Scientist: The target is a STAS domain protein from Desulfuromonadia, possibly one domain of a longer chain. The site is a largely helical surface with adjoining loops, and the binder is a 90-residue minibinder.

Target: MSGLTIERKHGGDSGERYVLGVGGDLTIPFAGEFRGALLEALDQAGSVEVDVSGVSAVDITGLQLLCSAHRAACTRQKGFFLTGRDNPVFAESVGLAGFERHVGCSRDVGKNCIWIGGDE

Starting binder: MKKSKEELIDEYAEIMIKGLDLFEEIARRNGIFDEERMKFYRDFKKNPKKFLRYMYDSKGEESLKEAVEDLIDAMLNVAERQIKKLKKKQ

The two are predicted to dock like this:
């Protein structure tokens, strides 16, 4: 049984947003699969949304992959959005690990914070 | 002169492990120790190289540096938030 599930959808009026619905274990045993999905999404669209509402476990590896994807999106001048962050499991892990800060990028259109936590 | 992929991964893994170990010591000494958080960090310490290999495939050493910096920033953010909480409880 796979511990990670990824649902891939095109969103937006003209399909310009690529949506990854992520469920289950966003953890190191599944890091390769998740990284591949993030890179695939970044290749296919002008903006990527990662919906973590279905995540049941996340570790530091999963959080760091999200940071890396956000940085890659900024470098490519693409949008990157994290939705479903109020998922209690995900929010608790972000707070425990300390990843609730903005990842600075001059091209973060809309100034969206991909993490939950205090603004500064 | 040039270090191999595996040498770099070994070095950056060691930096991450030492950083996490140092953070746990600092947390105990400053009253911000939290067993659940430290278990979360200890689980990561069990095999940081698997993660770092994925990062190296992106931008080589640059990605390893970014991973270490992100982790250090996260630990510093924890310390800042927890110290603020202690001051508010006084």
């Amino acid at each position: 049984m796979s511990g990670l599930t990824i649902e891939r959808k095109h969103g937006g009026d003209s399909g310009e947003r690529y949506v990854l619905g992520v469920g289950g274990d966003l953890t190191i045993p599944f890091a390769g699969e998740f990284r591949g999905a993030l890179l695939e999404a970044l290749d296919q669209a002008g903006s990527v949304e990662v919906d973590v509402s279905g995540v049941s476990a996340v570790d530091i590896t999963g959080l760091q992959l999200l940071c890396s994807a956000h940085r890659a999106a900024c470098t490519r001048q693409k949008g990157f959005f994290l939705t479903g962050r109020d998922n209690p499991v995900f929010a608790e892990s972000v707070g425990l690990a300390g990843f609730e800060r903005h990842v600075g990028c001059s091209r973060d259109v809309g100034k969206n914070c991909i993490w939950i936590g205090g603004d500064e | 002169m040039k270090k191999s992929k595996e040498e770099l991964i070994d070095e950056y893994a060691e930096i991450m492990i030492k950083g996490l170990d140092l953070f746990e010591e600092i947390a105990r000494r400053n009253g911000i120790f939290d067993e659940e958080r430290m278990k979360f960090y200890r689980d990561f310490k069990k095999n940081p190289k698997k993660f770092l290999r994925y990062m190296y495939d992106s931008k080589g050493e640059e990605s390893l540096k970014e991973a270490v910096e992100d982790l250090i920033d996260a630990m510093l953010n924890v310390a800042e938030r927890q110290i603020k909480k202690l001051k508010k409880k006084q």

Colleague: The structures and binding outcomes are all predictions, with no measurements behind them. Each variant is compared with the parent, meaning the best design so far.

Scientist: I'm tempted to drop the binder substitution Arg37 to Lys from the panel. Would I miss a better predicted binder?

Colleague: No, drop it; predicted binding declines. Arg37, in helix 2, rests against target Leu96 and hydrogen-bonds to its backbone. Lysine keeps the charge and the contact but loses that bond, and binder Arg81 loses its salt bridge to target Glu100. Either loss could contribute.

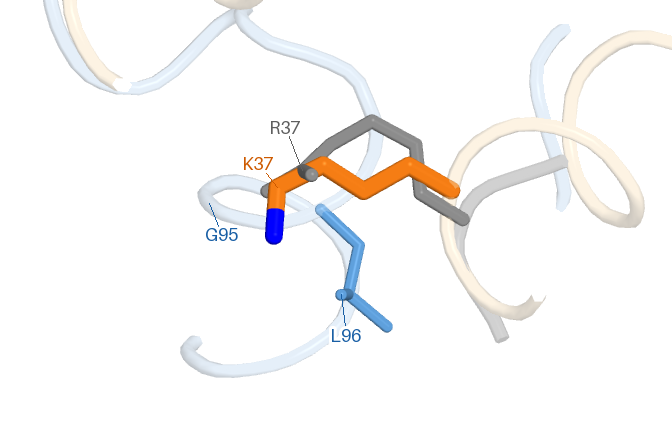
Arg37 to Lys beside target Gly95 and Leu96, with the old side chain gray, the new one orange and target residues blue. These views use one predicted model apiece and draw its polar contacts as dashes; the text counts only contacts that most of the models share.

Scientist: Does binding survive Phe44 to Ile intact?

Colleague: No, it is predicted to weaken. Both side chains reach from helix 2 to target Ile60. Elsewhere, binder Met55 and Asp70 gain contacts, while Tyr54 and Ser58 lose hydrogen bonds to target Arg35, and Ala67 loses its bond to target Gln64. Isoleucine branches close to the backbone, which may suit this helical position poorly.

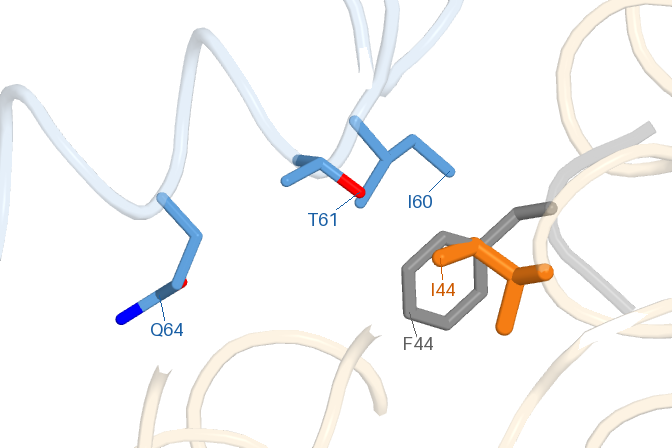
Phe44 to Ile, with target Ile60, Thr61 and Gln64.

Scientist: Is Phe40 to Met a gain-of-affinity substitution in the predictions?

Colleague: Yes, predicted affinity improves, and this becomes the parent. Phe40, in helix 2, lies against target Val58, Asp59, Ile60, Ser93 and Ala97. Methionine keeps all but Val58, and binder Tyr41 loses its packing against target Ala97. With no contact added, my inference is that a flexible hydrophobic chain fits here more comfortably than a rigid ring.

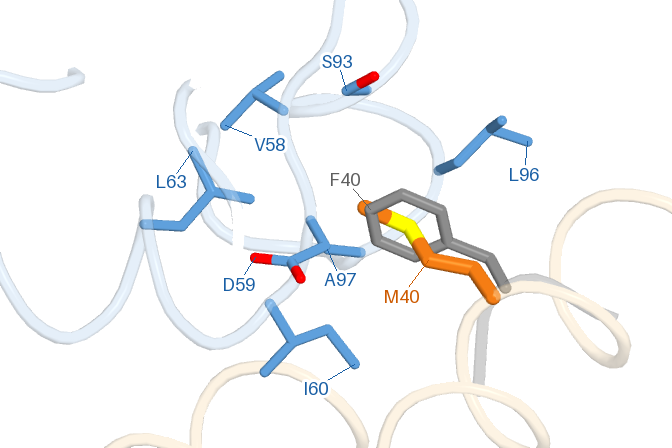
Phe40 to Met among target Val58, Asp59, Ile60, Ser93 and Ala97.

Scientist: Could you tell me whether Ala74 to Tyr is expected to make a weaker binder?

Colleague: Yes, a far weaker one, as modelled. Ala74, in helix 4, sits against the target loop at Gly98 and Phe99. Tyrosine keeps those contacts and reaches target Gln64, but binder Leu71 comes away from target Ile60. The ring probably needs more room than this close approach allows.

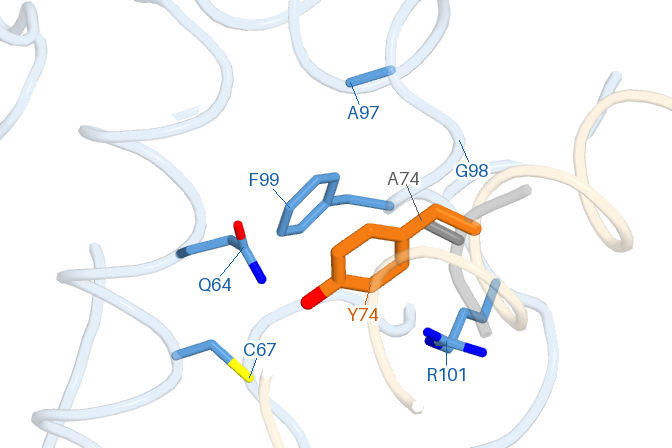
Ala74 to Tyr near target Gln64, Gly98 and Phe99.

Scientist: Does Asn77 to Leu sacrifice predicted binding strength?

Colleague: No, computed strength is about preserved, and the parent stays. Asn77, in helix 4, hydrogen-bonds to the backbone of target Gly98 and Glu100. Leucine has no polar side-chain group and only grazes target Gly98 and Arg101. Binder Arg81 also loses its bond to target Gly95, while Met55 gains contact with target Ser68. The contacts don't explain why the losses cost so little.

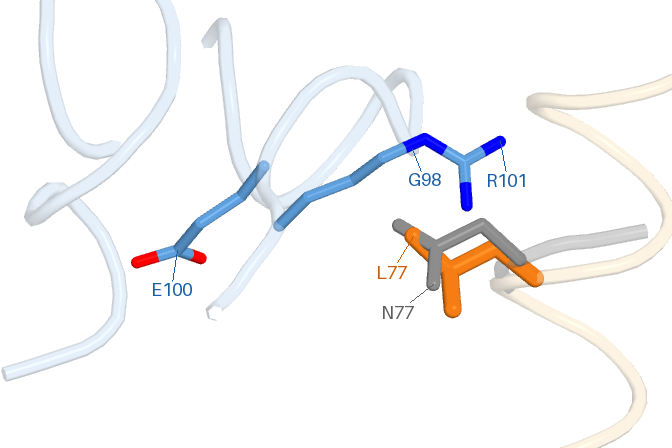
Asn77 to Leu beside target Gly98, Glu100 and Arg101.

Scientist: Would leaving out Asp57 to Glu mean missing a better predicted binder?

Colleague: No, it is expected to bind about the same, so Asp57 stays. This helix 3 aspartate only brushes target Arg35, whereas the longer glutamate forms a salt bridge with it. The cost of shedding water and ordering flexible side chains may cancel that attraction.

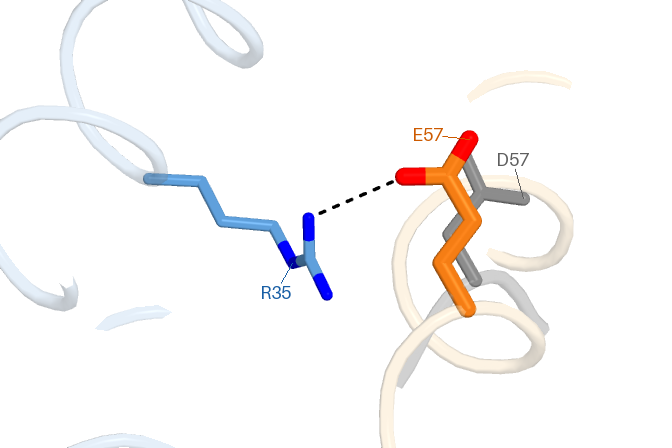
Asp57 to Glu beside target Arg35.

Scientist: Does binding come through Tyr54 to Asn intact?

Colleague: No, modelled binding weakens. Tyr54, in helix 3, lies across target Ala31, Gly32 and Arg35 and hydrogen-bonds to the Gly32 backbone. Asparagine retains only the bond from its own backbone to Arg35. Small residues such as alanine and glycine leave a shallow surface that a broad ring probably covers better.

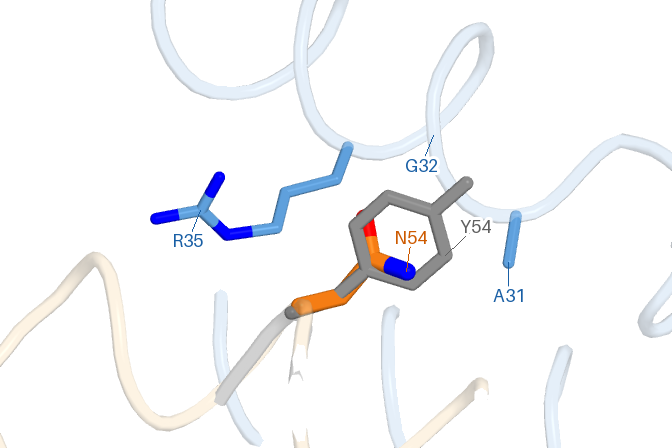
Tyr54 to Asn, with target Ala31, Gly32 and Arg35.

Scientist: Does Met55 to Trp bring a gain in computed affinity?

Colleague: No, it greatly reduces predicted affinity. Met55, in helix 3, has only glancing contact with target Arg35, Leu65 and Ser68, while tryptophan presses against target Gln64, Leu65 and Ser68. The extra contact doesn't explain the decline, though a rigid indole may be too bulky to sit there without strain.

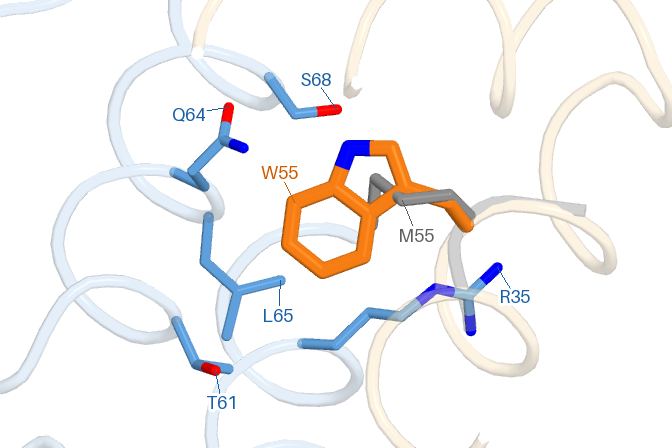
Met55 to Trp near target Arg35, Gln64, Leu65 and Ser68.

Scientist: I wonder whether Phe44 to Tyr together with Arg81 to Lys makes a weaker predicted binder.

Colleague: Not weaker, just about equivalent in the predictions, so neither is kept. Tyr44 retains target Ile60 and adds contact and a hydrogen bond with target Gln64. In helix 4, Lys81 exchanges arginine's salt bridge to target Glu100 and bond to the Gly95 backbone for a bond to the Glu100 backbone. The substitutions might offset each other, or both might be neutral.

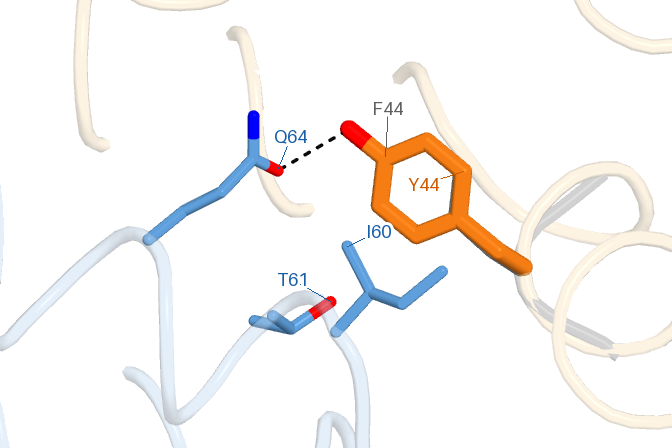
Phe44 to Tyr, with target Ile60, Thr61 and Gln64.

Scientist: Does Tyr41 to Trp cost any modelled binding strength?

Colleague: Yes, a large loss is predicted. Tyr41, in helix 2, contacts target Ile60, and tryptophan adds Ala97. Farther off, binder Phe51 loses target Leu65, Leu71 trades target Ile60 for Phe99, and Asp70 replaces Ala67 in bonding to target Gln64. That suggests the larger ring disturbs how the other helices sit.

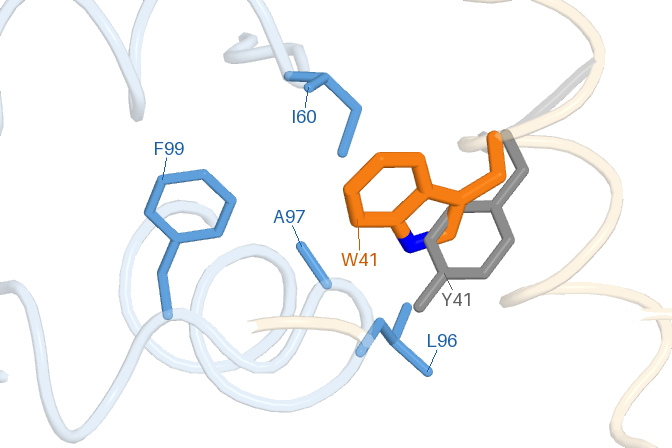
Tyr41 to Trp among target Ile60, Leu96, Ala97 and Phe99.

Scientist: If I drop Ala67 to Thr, do I miss a predicted improvement?

Colleague: No, computed binding is about the same, and the parent stands. Ala67, in helix 4, bonds through its backbone to target Gln64. Threonine leans against Gln64 instead, and binder Asp70 gains a hydrogen bond to it. Binder Phe44 and Phe51 add contacts as Met40 and Tyr54 lose some, so the changes may balance.

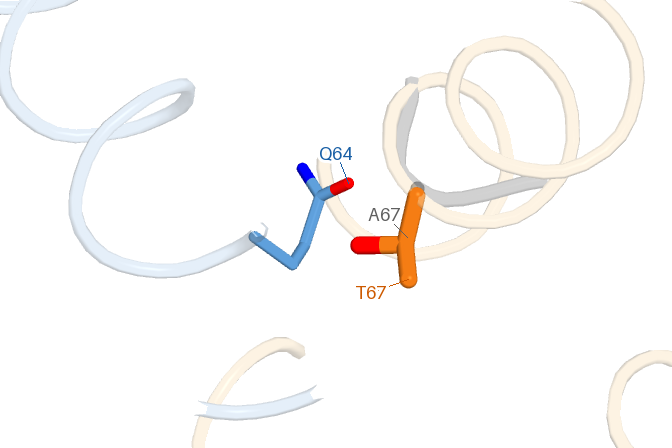
Ala67 to Thr beside target Gln64.

Scientist: With Met40 in the parent, does binding survive Arg37 to Lys intact?

Colleague: No, predicted binding weakens here too. Lysine again touches target Leu96 without the hydrogen bond to its backbone, and this time binder Leu71 loses target Ile60. The missing bond is common to both backgrounds, which makes it the likelier cause.

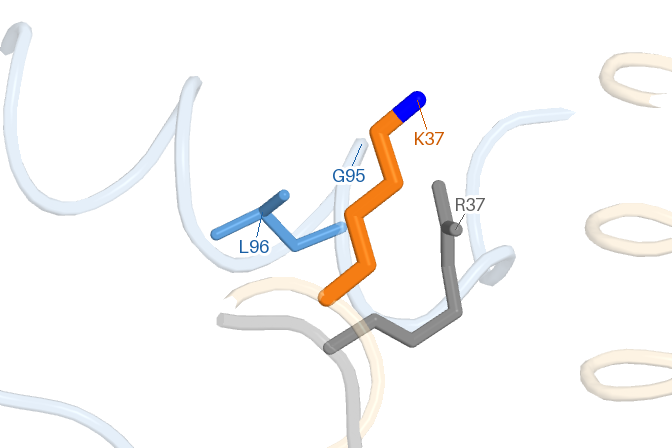
Arg37 to Lys, with target Gly95 and Leu96.

Scientist: Is Phe51 to Trp predicted to gain affinity?

Colleague: No, computed affinity falls sharply. Phe51, in helix 3, nestles against target Thr61, Gln64 and Leu65. Tryptophan loses Leu65, while binder Met40 loses target Asp59 and Tyr54 its bond to target Gly32. The space seems better shaped for the smaller, wholly nonpolar ring.

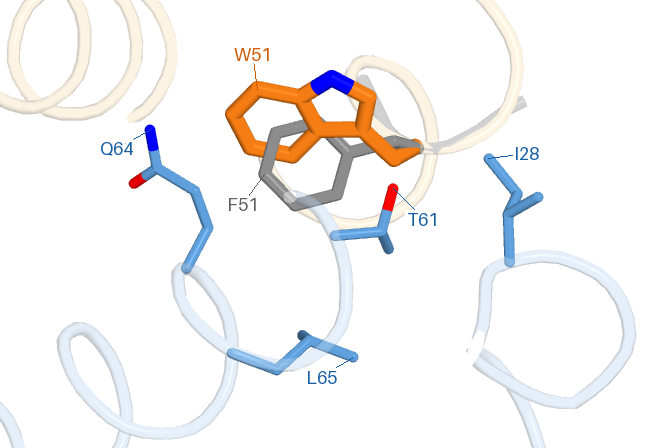
Phe51 to Trp among target Ile28, Thr61, Gln64 and Leu65.

Scientist: Might you tell me whether Phe44 to Leu gives a weaker binder in the predictions?

Colleague: Not weaker; it is predicted to be stronger, in fact, and Leu44 joins Met40 in the parent. Leucine keeps the contact with target Ile60. Binder Phe51 shifts from target Leu65 to Ile60, Tyr54 reaches target Ile28 and Met55 meets target Gln64, although hydrogen bonds to target Gly32 and Arg35 are lost. Leucine is smaller than phenylalanine or tyrosine and branches farther out than isoleucine, so it may let its neighbours settle more favorably.

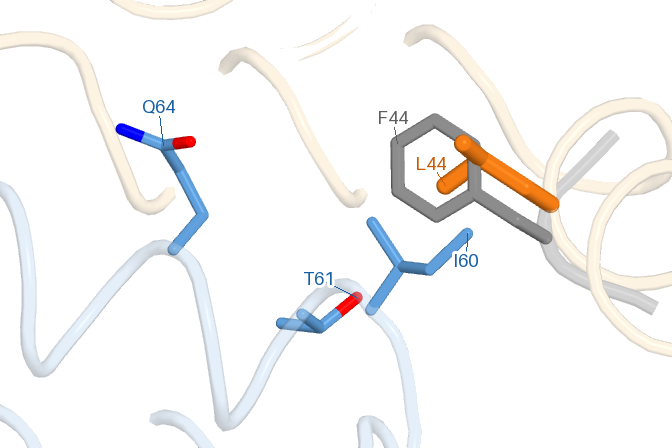
Phe44 to Leu, with target Ile60, Thr61 and Gln64.

Scientist: Does pairing Arg37 to Thr with Ser58 to Phe sacrifice predicted strength?

Colleague: No, modelled strength improves, and both enter the parent. Thr37 preserves the contact with target Leu96 and the bond to its backbone. In helix 3, Ser58 has no stable partner in the outgoing parent, whereas phenylalanine reaches a largely hydrophobic patch of target Arg35, Leu38, Leu39, Leu42, Leu65, Ser68, Ala69 and Ala72. Target Arg35 also gains a salt bridge with binder Asp57 while losing bonds to the binder backbone. Burying that patch is a plausible reason for the gain, but neither substitution appears alone, so the credit can't be divided.

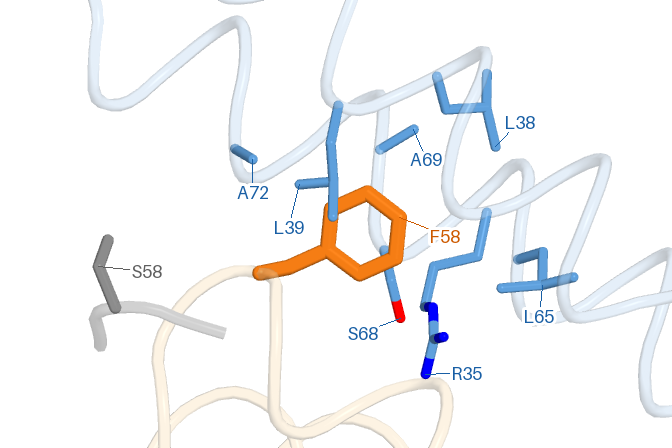
Ser58 to Phe, with the old binder overlaid on the new pose, near target Arg35, Leu38, Leu39, Leu65 and Ala72.

Scientist: Suppose I drop Glu80 to Lys. Would I overlook a better predicted binder?

Colleague: No, expected binding is about the same, so Glu80 stays. Neither side chain at this helix 4 position makes lasting contact with the target, which is probably why reversing the charge matters so little.

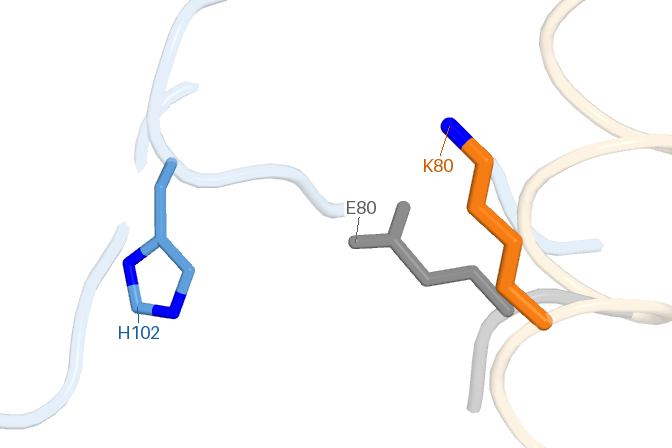
Glu80 to Lys, with target His102.

Scientist: Is binding intact after Leu71 to Phe?

Colleague: No, it is computed to weaken. Leu71, in helix 4, just skims target Ile60 and Phe99. Phenylalanine makes no consistent target contact, and the backbone of binder Asp70 loses its hydrogen bond to target Arg101. The ring may upset the binder's own packing beneath the interface.

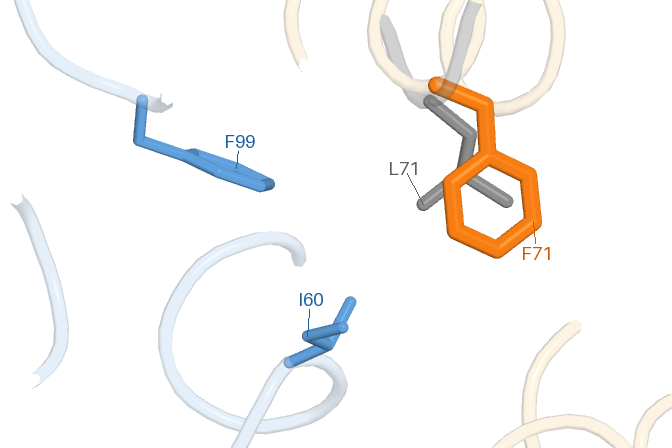
Leu71 to Phe, with target Ile60 and Phe99.

Scientist: On the current parent, is Phe51 to Trp a predicted gain-of-affinity substitution?

Colleague: No, it reduces modelled affinity. Phe51 now contacts target Ile60, Thr61 and Gln64. Tryptophan adds a hydrogen bond to Thr61 but loses Ile60, and the salt bridges to target Arg107 move from binder Glu62 and Glu66 to Asp70 and Asp73. In both backgrounds tryptophan gives up a hydrophobic partner, and the new bond apparently doesn't repay that.

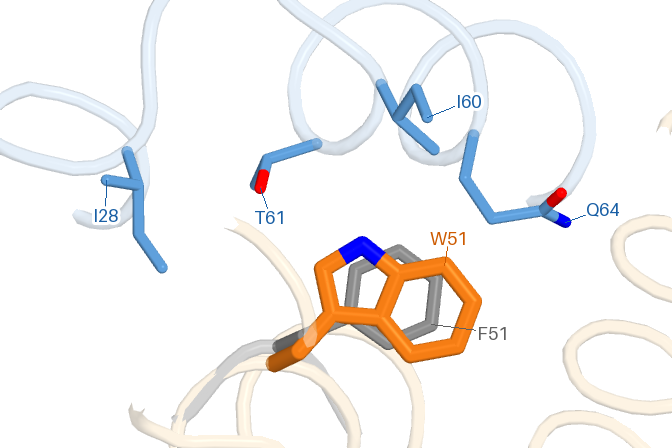
Phe51 to Trp among target Ile28, Ile60, Thr61 and Gln64.

Scientist: I was wondering whether Lys65 to Tyr weakens predicted binding.

Colleague: It is not weaker, just about equivalent as modelled, and Lys65 stays. This helix 4 lysine lies near target Arg107, which is also positive. Tyrosine removes that pairing and rests against the arginine. The contacts don't explain the lack of gain, though water may already screen the repulsion.

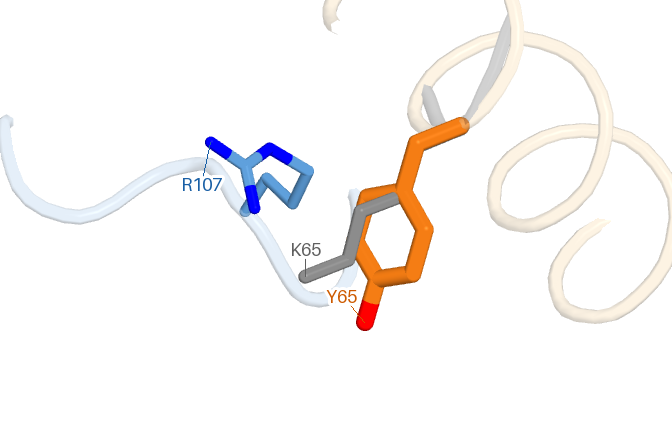
Lys65 to Tyr beside target Arg107.

Scientist: Which design comes out best overall?

Colleague: The one carrying Arg37 to Thr, Phe40 to Met, Phe44 to Leu and Ser58 to Phe. It is predicted to bind far better than the starting design, and its interface is modelled with confidence.

Final binder: MKKSKEELIDEYAEIMIKGLDLFEEIARRNGIFDEETMKMYRDLKKNPKKFLRYMYDFKGEESLKEAVEDLIDAMLNVAERQIKKLKKKQ

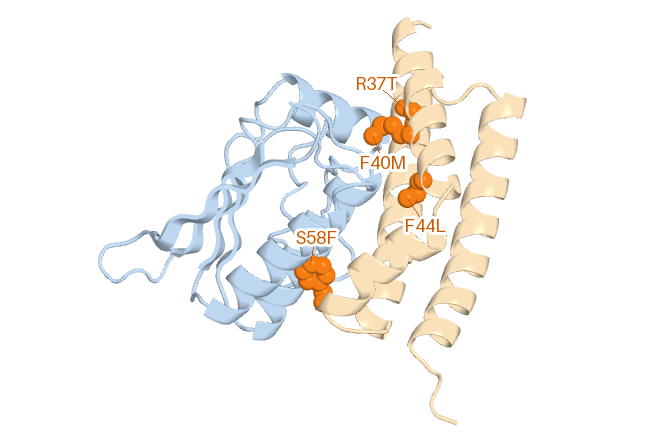
The whole final complex, with the target pale blue, the binder pale orange and the side chains that differ from the start as orange spheres.

Scientist: So what does this target want from a binder?

Colleague: The predictions favor well-fitted hydrophobic side chains around target Ile60: methionine at binder position 40, tyrosine at 41, leucine at 44 and phenylalanine at 51. They favor a ring at 54 across target Ala31, Gly32 and Arg35, and a residue at 37 that keeps the bond to the target Leu96 backbone, as arginine and threonine do. Phenylalanine at 58 covers the patch around target Leu38, Leu39 and Leu65, though its benefit is seen only alongside Thr37.

In helix 4, they favor keeping Ala74 small against target Gly98 and Phe99. Binder Glu62, Glu66 and Asp70 supply negative charge opposite target Arg107 and Arg71, but adding a salt bridge at 57 or removing a like charge at 65 brings no clear predicted gain.

Above all, the predictions argue against excess bulk where the surfaces already meet: tryptophan at 41, 51 or 55, tyrosine at 74 and, less severely, phenylalanine at 71. They also disfavor lysine at 37, isoleucine at 44 and asparagine at 54.